A nanobody against a Rhodococcus Rv3235 family protein

The target is an Rv3235 family protein from Rhodococcus: MLRRPRKTPHNGTSPSTGFTHAPEPRLVGADIFWNRSLRLVLETVDRRRNPRQLKGVLTPSALEVVARLYTSDFSARKLGGAAVHRTHLQAVSESTAEVCATYTRGTQTFAVAGRIDHTDETGWTVTALHVV

The starting nanobody, numbered sequentially along its chain, is: EVQLLESGGGLVQPGGSLRLSCAASGFTFNSGFMSWVRQAPGKGPEWVSAIMGRSGYIDYADSVKGRFTISRDNSKNTLYLQMNSLRAEDTAVYYCAKFIFRRGTSVEYRGQGTLVTVSS

Here is the predicted structure of the unmutated complex.
Amino acid sequence: MLRRPRKTPHNGTSPSTGFTHAPEPRLVGADIFWNRSLRLVLETVDRRRNPRQLKGVLTPSALEVVARLYTSDFSARKLGGAAVHRTHLQAVSESTAEVCATYTRGTQTFAVAGRIDHTDETGWTVTALHVV
Amino acid sequence: EVQLLESGGGLVQPGGSLRLSCAASGFTFNSGFMSWVRQAPGKGPEWVSAIMGRSGYIDYADSVKGRFTISRDNSKNTLYLQMNSLRAEDTAVYYCAKFIFRRGTSVEYRGQGTLVTVSS
């Protein structure tokens, strides 16, 4: 056990944790799926991919968010194509994760956040999405 | 119901520092996606920083990286933004935002904002 003064909260406030948390369960294939889905989403927002190609990857409600950006006069598109910077995934359960990413267009950084869910019938899908 | 209240804004000279607070209630504070977003006069909103999940994963816009630090205190249900080396282009109303993602929908909550003015 480490007993150092630290700036980070712990224990849950301590850094190296401490032993304050067991690792969250890993979701099989979730990070690979999110990284792939994010690329498809950003290509679609950039009008380099038709939204219909995201069927089965995004649920209808999540796809509607992306399709709205695809059809709109999305001003950030003028700054350049999206380039993924970082991605992150946090397990909520064995079949659900909250996800986020940052991406750049020119010199400006943008964020996206959402949720992915797994079922045996569909595999992983993006079930909610919000561009920040 | 979810409530967010920002504070700590004010007038500061270039090179100065401010610390913003966002007092939160009505949700599980250490989960989901919380962010700082700012809006300068006559401009659209700009994402500044976010903190996510129990792990406290953090990221920043390139324009503030190295100068701003996001943090949270789960015992006080409060999100912070420490802003150092402030520049005139940091002048904006700063909002604390929370996104709640449910299957098939998402909801954004945003406070009233706190004004930061960086001027000589």
């Amino acid at each position: 056990m480490l007993r150092r003064p630290r700036k980070t909260p712990h224990n849950g406030t301590s850094p190296s944790t401490g032993f304050t948390h067991a690792p969250e369960p890993r979701l099989v294939g979730a990070d690979i799926f999110w990284n792939r889905s994010l690329r498809l989403v950003l290509e679609t927002v950039d009008r380099r991919r038709n939204p219909r190609q995201l069927k089965g990857v995004l649920t209808p409600s999540a796809l509607e968010v992306v399709a709205r950006l695809y059809t709109s006069d999305f001003s950030a598109r003028k700054l350049g194509g999206a380039a993924v910077h970082r991605t992150h995934l946090q397990a909520v359960s064995e079949s659900t994760a909250e996800v986020c990413a940052t991406y750049t267009r020119g010199t400006q950084t943008f964020a996206v956040a959402g949720r992915i869910d797994h079922t045996d019938e569909t595999g992983w899908t993006v079930t909610a999405l919000h561009v920040v | 119901e979810v409530q967010l209240l920002e504070s700590g804004g004010g007038l500061v000279q270039p090179g100065g520092s401010l610390r913003l607070s966002c007092a939160a209630s009505g949700f599980t504070f250490n989960s989901g996606f919380m962010s700082w977003v700012r809006q300068a006069p006559g401009k659209g909103p700009e994402w500044v920083s976010a903190i996510m999940g129990r792990s406290g994963y953090i990221d920043y816009a390139d324009s503030v990286k190295g100068r701003f630090t996001i943090s949270r205190d789960n015992s006080k249900n409060t999100l912070y933004l420490q802003m150092n080396s402030l520049r005139a282009e940091d002048t904006a109303v700063y909002y604390c935002a929370k996104f709640i993602f449910r299957r098939g929908t998402s909801v954004e909550y945003r406070g009233q904002g706190t004004l930061v003015t960086v001027s000589s």

All structures and binding outcomes here are computed predictions, not measurements.

The first candidate is M52H+Y57N, in the binder's CDR2 loop. M52 lies against target E98, V99 and C100, and Y57 against target H88 and C100. The candidate ranks far worse than the starting design, which remains the baseline. No reliable binding pose emerges. Trading two largely nonpolar side chains for more polar ones probably spoils the packing around target C100, although their separate effects are unknown.

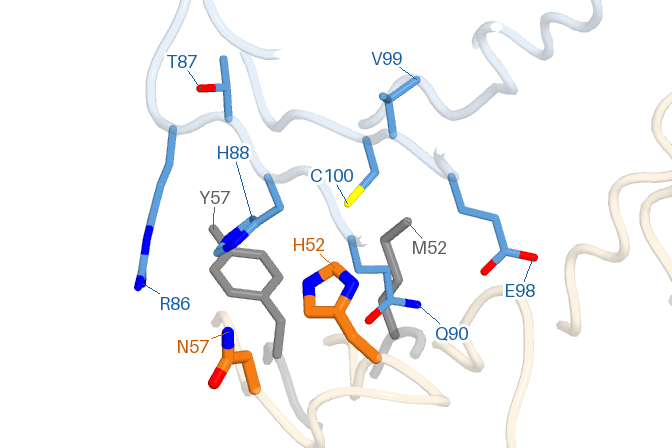
M52H+Y57N near target H88, E98, V99 and C100, with old side chains gray, new ones orange and target residues blue. Each close-up shows one of several predicted models, with close polar atoms joined by dashes; only those that persist from model to model count as bonds in the text.

In S31F+G53A+S55G, binder S31 begins without a steady partner, while G53 grazes target Q90 and S55 hydrogen-bonds to it. Predicted binding is essentially unchanged, and the baseline stays. F31 now covers target Q90, V92 and E98, and A53 meets Q90, but G55 loses contact. The added packing may merely offset the lost hydrogen bond.

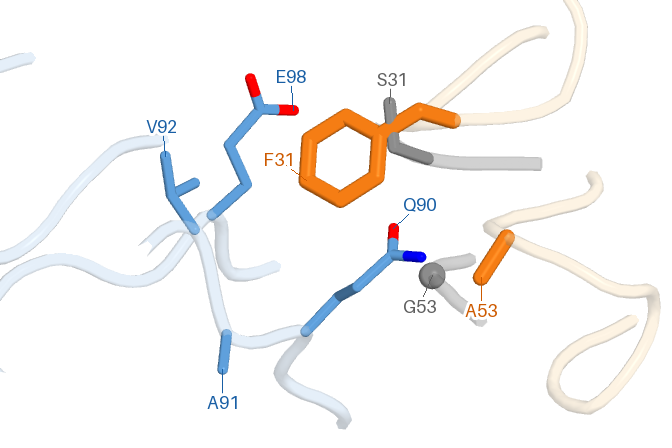
S31F+G53A near target Q90, A91, V92 and E98.

Next comes G32D+Y57K+D59E. Binder G32 brushes target E98, Y57 covers target H88 and C100, and D59 forms a salt bridge with target R86 and a hydrogen bond with T102. The candidate underperforms in silico and is dropped. E59 keeps the salt bridge but bonds to H88 instead of T102, K57 hardly reaches H88, and D32 has no steady partner. Binder positions 33 and 57 both lose their packing against C100, a plausible source of the decline.

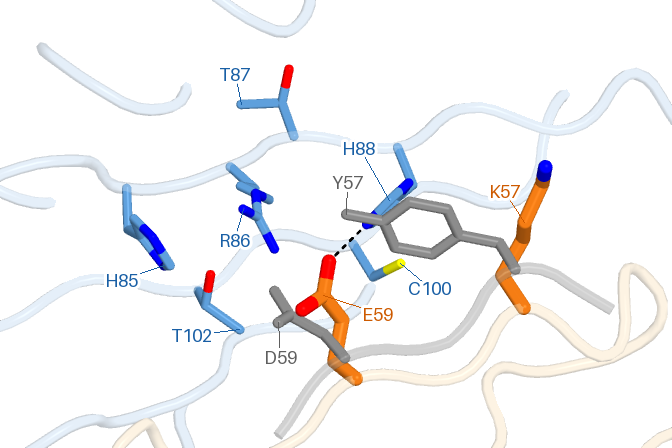
Y57K+D59E near target R86, H88, C100 and T102.

S35V+F101I+G104N reaches into CDR3, where F101 rests on target A113, G114, R115, A128 and H130, and the G104 backbone bonds to target S61. Binder S35 has no steady contact. The candidate ranks about level with the baseline and is not kept. The smaller I101 gives up A128 and H130, while N104 hydrogen-bonds to target T59, S61 and the T127 backbone, perhaps in compensation.

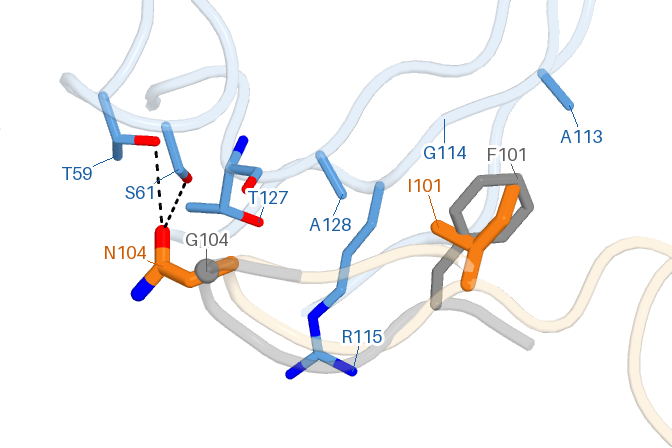
F101I+G104N near target T59, S61, A113, R115 and T127.

The single substitution E108R replaces a CDR3 glutamate that only skims target H130. It is predicted to strengthen binding and becomes the baseline. R108 packs against H130, and binder F33 gains contact with target V132. Arginine's length and flat guanidinium group probably suit the histidine ring, and the reversal of charge may also contribute.

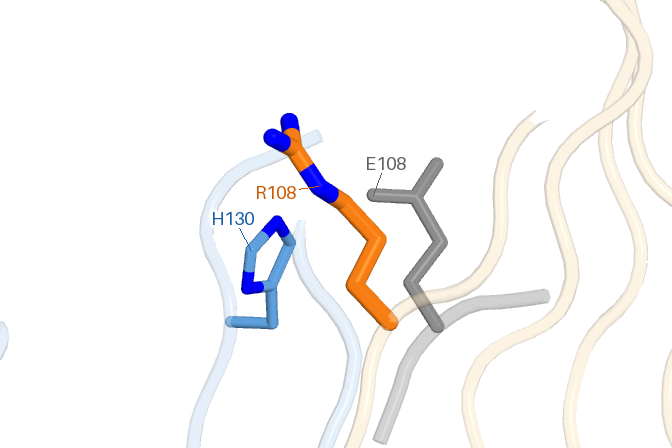
E108R beside target H130.

S55N+I58A alters a binder serine that touches and hydrogen-bonds to target Q90, along with an isoleucine lacking a steady partner. Predicted binding hardly moves, so the baseline stands. N55 preserves the hydrogen bond and A58 stays out of contact, consistent with one small polar residue standing in for another.

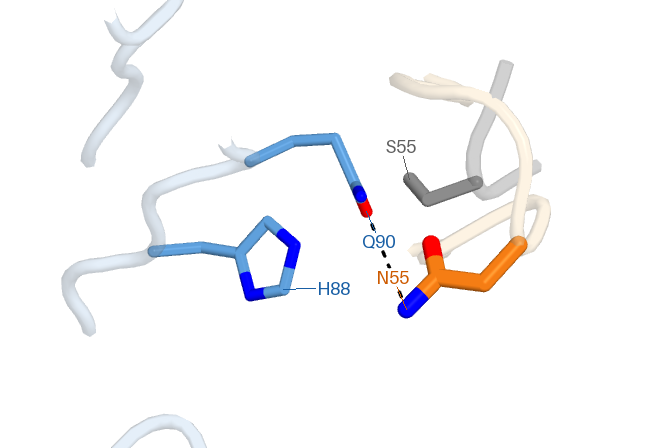
S55N near target H88 and Q90.

R54H replaces a CDR2 arginine that hydrogen-bonds to the backbone of target A91. It ranks about the same and is not adopted. H54 finds no steady partner and binder S55 loses its bond to target Q90, but binder M52 gains contact with Q90, as do Y57 and I58 with target R86. The loop seems able to redistribute its contacts.

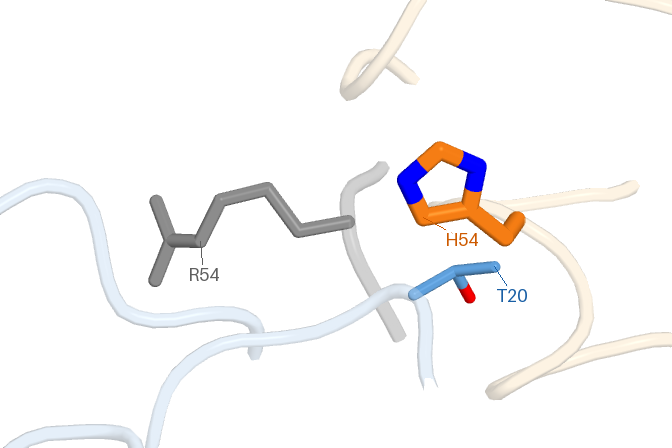
R54H near target T20, with the old binder laid onto the new pose.

In S55M+D59G+S106Y, binder S55 starts out bonded to target Q90 and D59 to target R86 and T102, while S106 lightly touches target A128 and L129. The candidate is predicted to bind far more weakly and is discarded. It cannot be placed on the target with confidence. Loss of the D59 salt bridge and hydrogen bond is a reasonable suspect, but either bulky newcomer could share the blame.

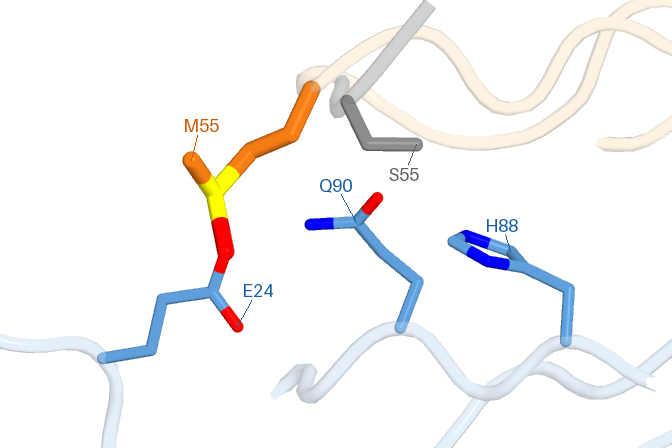
S55M near target E24, H88 and Q90.

S55N+R108Y changes the binder's partners for target Q90 and H130, respectively. It ranks worse, leaving the baseline in place. Y108 still lies against H130, but N55 loses contact, binder F33 and F99 leave target V132, and binder F101 leaves target A113. Since S55N is tolerated alongside I58A, tyrosine is the likelier cause, suggesting that contact with H130 alone does not reproduce arginine's benefit.

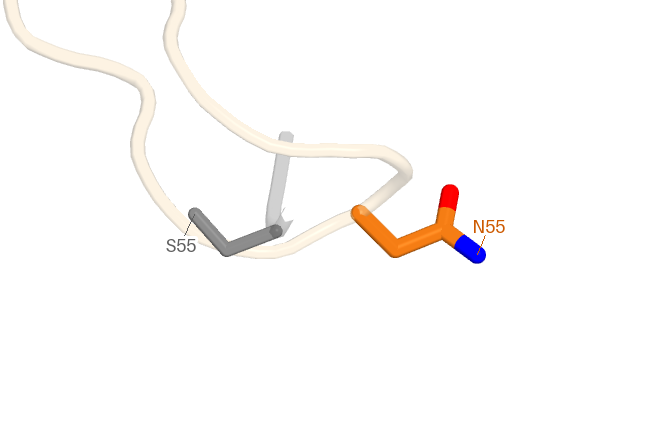
S55N, with the old binder laid onto the new pose and no target residue close enough to draw.

R102K+S106K+R108Q lies wholly in CDR3. R102 grazes target R115, T127 and A128, S106 brushes target A128 and L129, and R108 rests on target H130. The combination is predicted to weaken binding and is set aside. K106 packs and hydrogen-bonds at H130, but Q108 scarcely reaches it, K102 only skims R115, and binder G104 loses its bond to target S61. The new lysine contact apparently cannot make up for these losses.

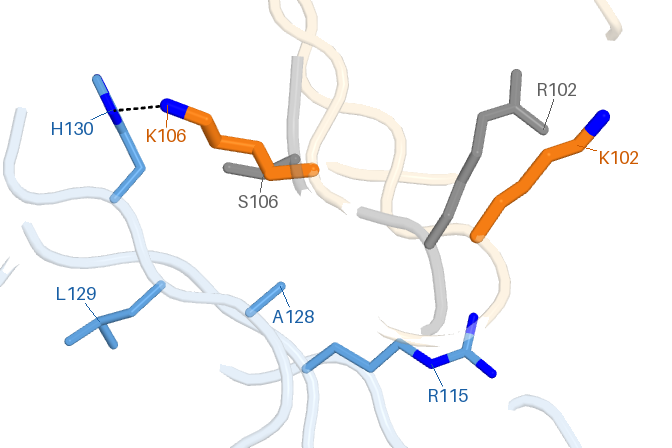
R102K+S106K near target R115, A128, L129 and H130.

In F33Y+S55N+R103G, the CDR1 residue F33 initially covers target C100, A113 and V132, S55 bonds to target Q90, and R103 grazes target R115 and T119. The candidate outperforms the baseline in silico, and all three substitutions carry forward. Y33 retains C100 and A113, while N55 and G103 have no steady contacts. Target Q90 now meets binder M52 and bonds to the backbones of binder S31 and G53. This resettling may explain the gain, as may removing a positive charge near target R115, but no single substitution can be credited.

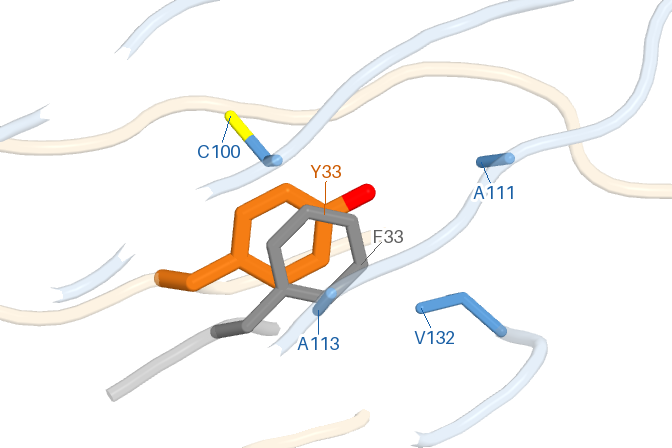
F33Y near target C100, A111, A113 and V132.

G53L+I100P replaces a CDR2 glycine whose backbone bonds to target Q90 and a CDR3 isoleucine with no steady contact. The candidate is predicted to bind more tightly and becomes the baseline. Neither new residue engages the target steadily, and some contacts with target Q90 and R86 disappear. However, binder R54 now lies against target V92 and E98, forming a salt bridge with the latter. The effect is probably indirect, since removing glycine and introducing proline both restrict a loop's shape.

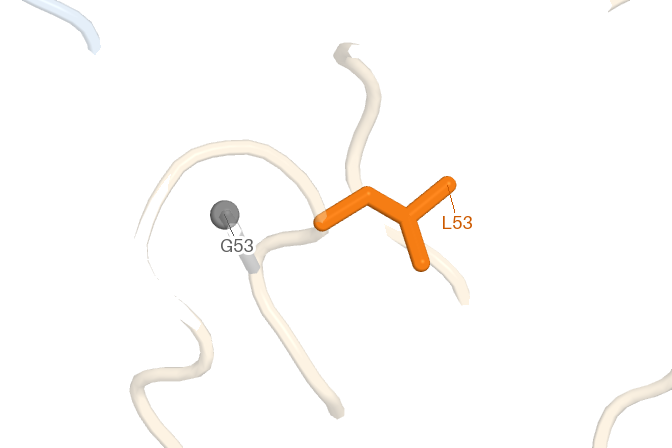
G53L, with the old binder laid onto the new pose and no target residue near enough to show.

For F101Y+G104L+S106Y, the baseline has binder F101 against target E98 and G114, G104 just reaching target T127, and S106 skimming target V65 and L129. The candidate ranks about the same and is not retained. Y106 settles against target S61 and V65, whereas Y101 and L104 lack steady partners. Packing gained at one spot may balance packing lost at another.

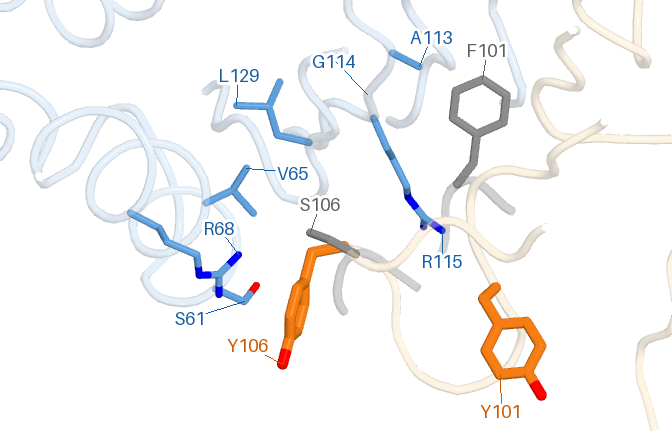
F101Y+S106Y near target S61, V65, G114 and L129.

R54L+F99Y+G104Q alters the binder's salt-bridge partner for target E98, a phenylalanine covering target A113, A128, L129 and H130, and the glycine near target T127. Predicted binding is similar, and the baseline holds. L54 still packs against target V92 and E98, Y99 sits on target H130 and V132, and Q104 makes no steady contact. Binder R108 loses a hydrogen bond to H130, but new bonds from binder S31 to E98 and from the P100 backbone to H130 may compensate.

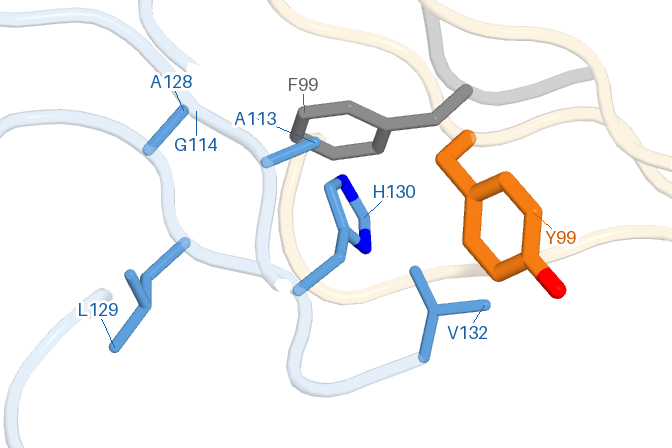
F99Y near target A113, A128, L129, H130 and V132.

R54S alone shortens the binder arginine that touches target V92 and pairs with E98. It leaves predicted binding about unchanged and is not carried forward. S54 hydrogen-bonds to E98 without the packing or the salt bridge, so those contacts seem unlikely to explain the gain from G53L+I100P by themselves.

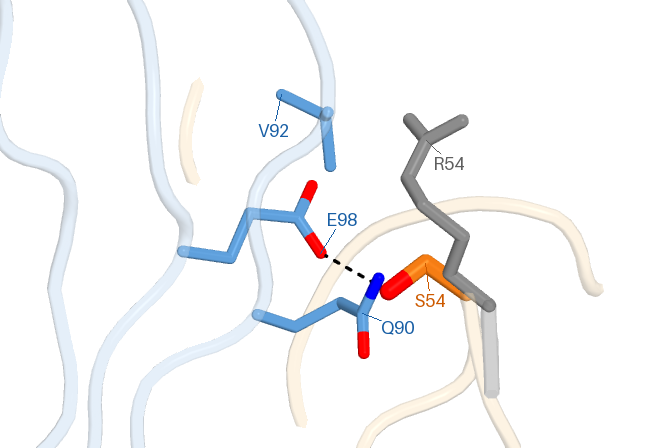
R54S near target Q90, V92 and E98.

The best design overall carries F33Y+G53L+S55N+I100P+R103G+E108R. It ranks far better than the starting nanobody, and its interface is predicted with confidence.

Its sequence is: EVQLLESGGGLVQPGGSLRLSCAASGFTFNSGYMSWVRQAPGKGPEWVSAIMLRNGYIDYADSVKGRFTISRDNSKNTLYLQMNSLRAEDTAVYYCAKFPFRGGTSVRYRGQGTLVTVSS

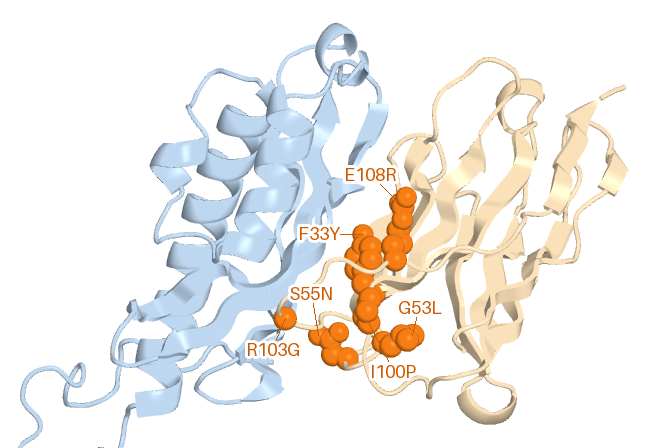
The final complex, with the target pale blue, the binder pale orange and side chains that differ from the start as orange spheres.

The predictions favor a binder that covers this target's strands with aromatic and nonpolar side chains. Binder Y33, M52 and Y57 gather around target C100, framework W47 lies across target T102, T109, A111 and V132, and binder F99 covers target A113 and A128 to H130. Two charged binder residues complete the pattern: aspartate at 59 pairs with target R86, and arginine at 108 packs and hydrogen-bonds at target H130. Only the arginine's benefit is isolated by a single substitution, and the role of W47 rests on modelled contacts alone.

The predictions also favor binder Y33, N55 and G103 as a group, and L53 and P100 as a pair, while positions 54, 101 and 104 tolerate varied side chains. They argue against tyrosine, glutamine or glutamate at 108 and, on the evidence of combined substitutions, against replacing D59 or putting more polar residues at 52 and 57. Extra contacts elsewhere do not by themselves promise tighter predicted binding.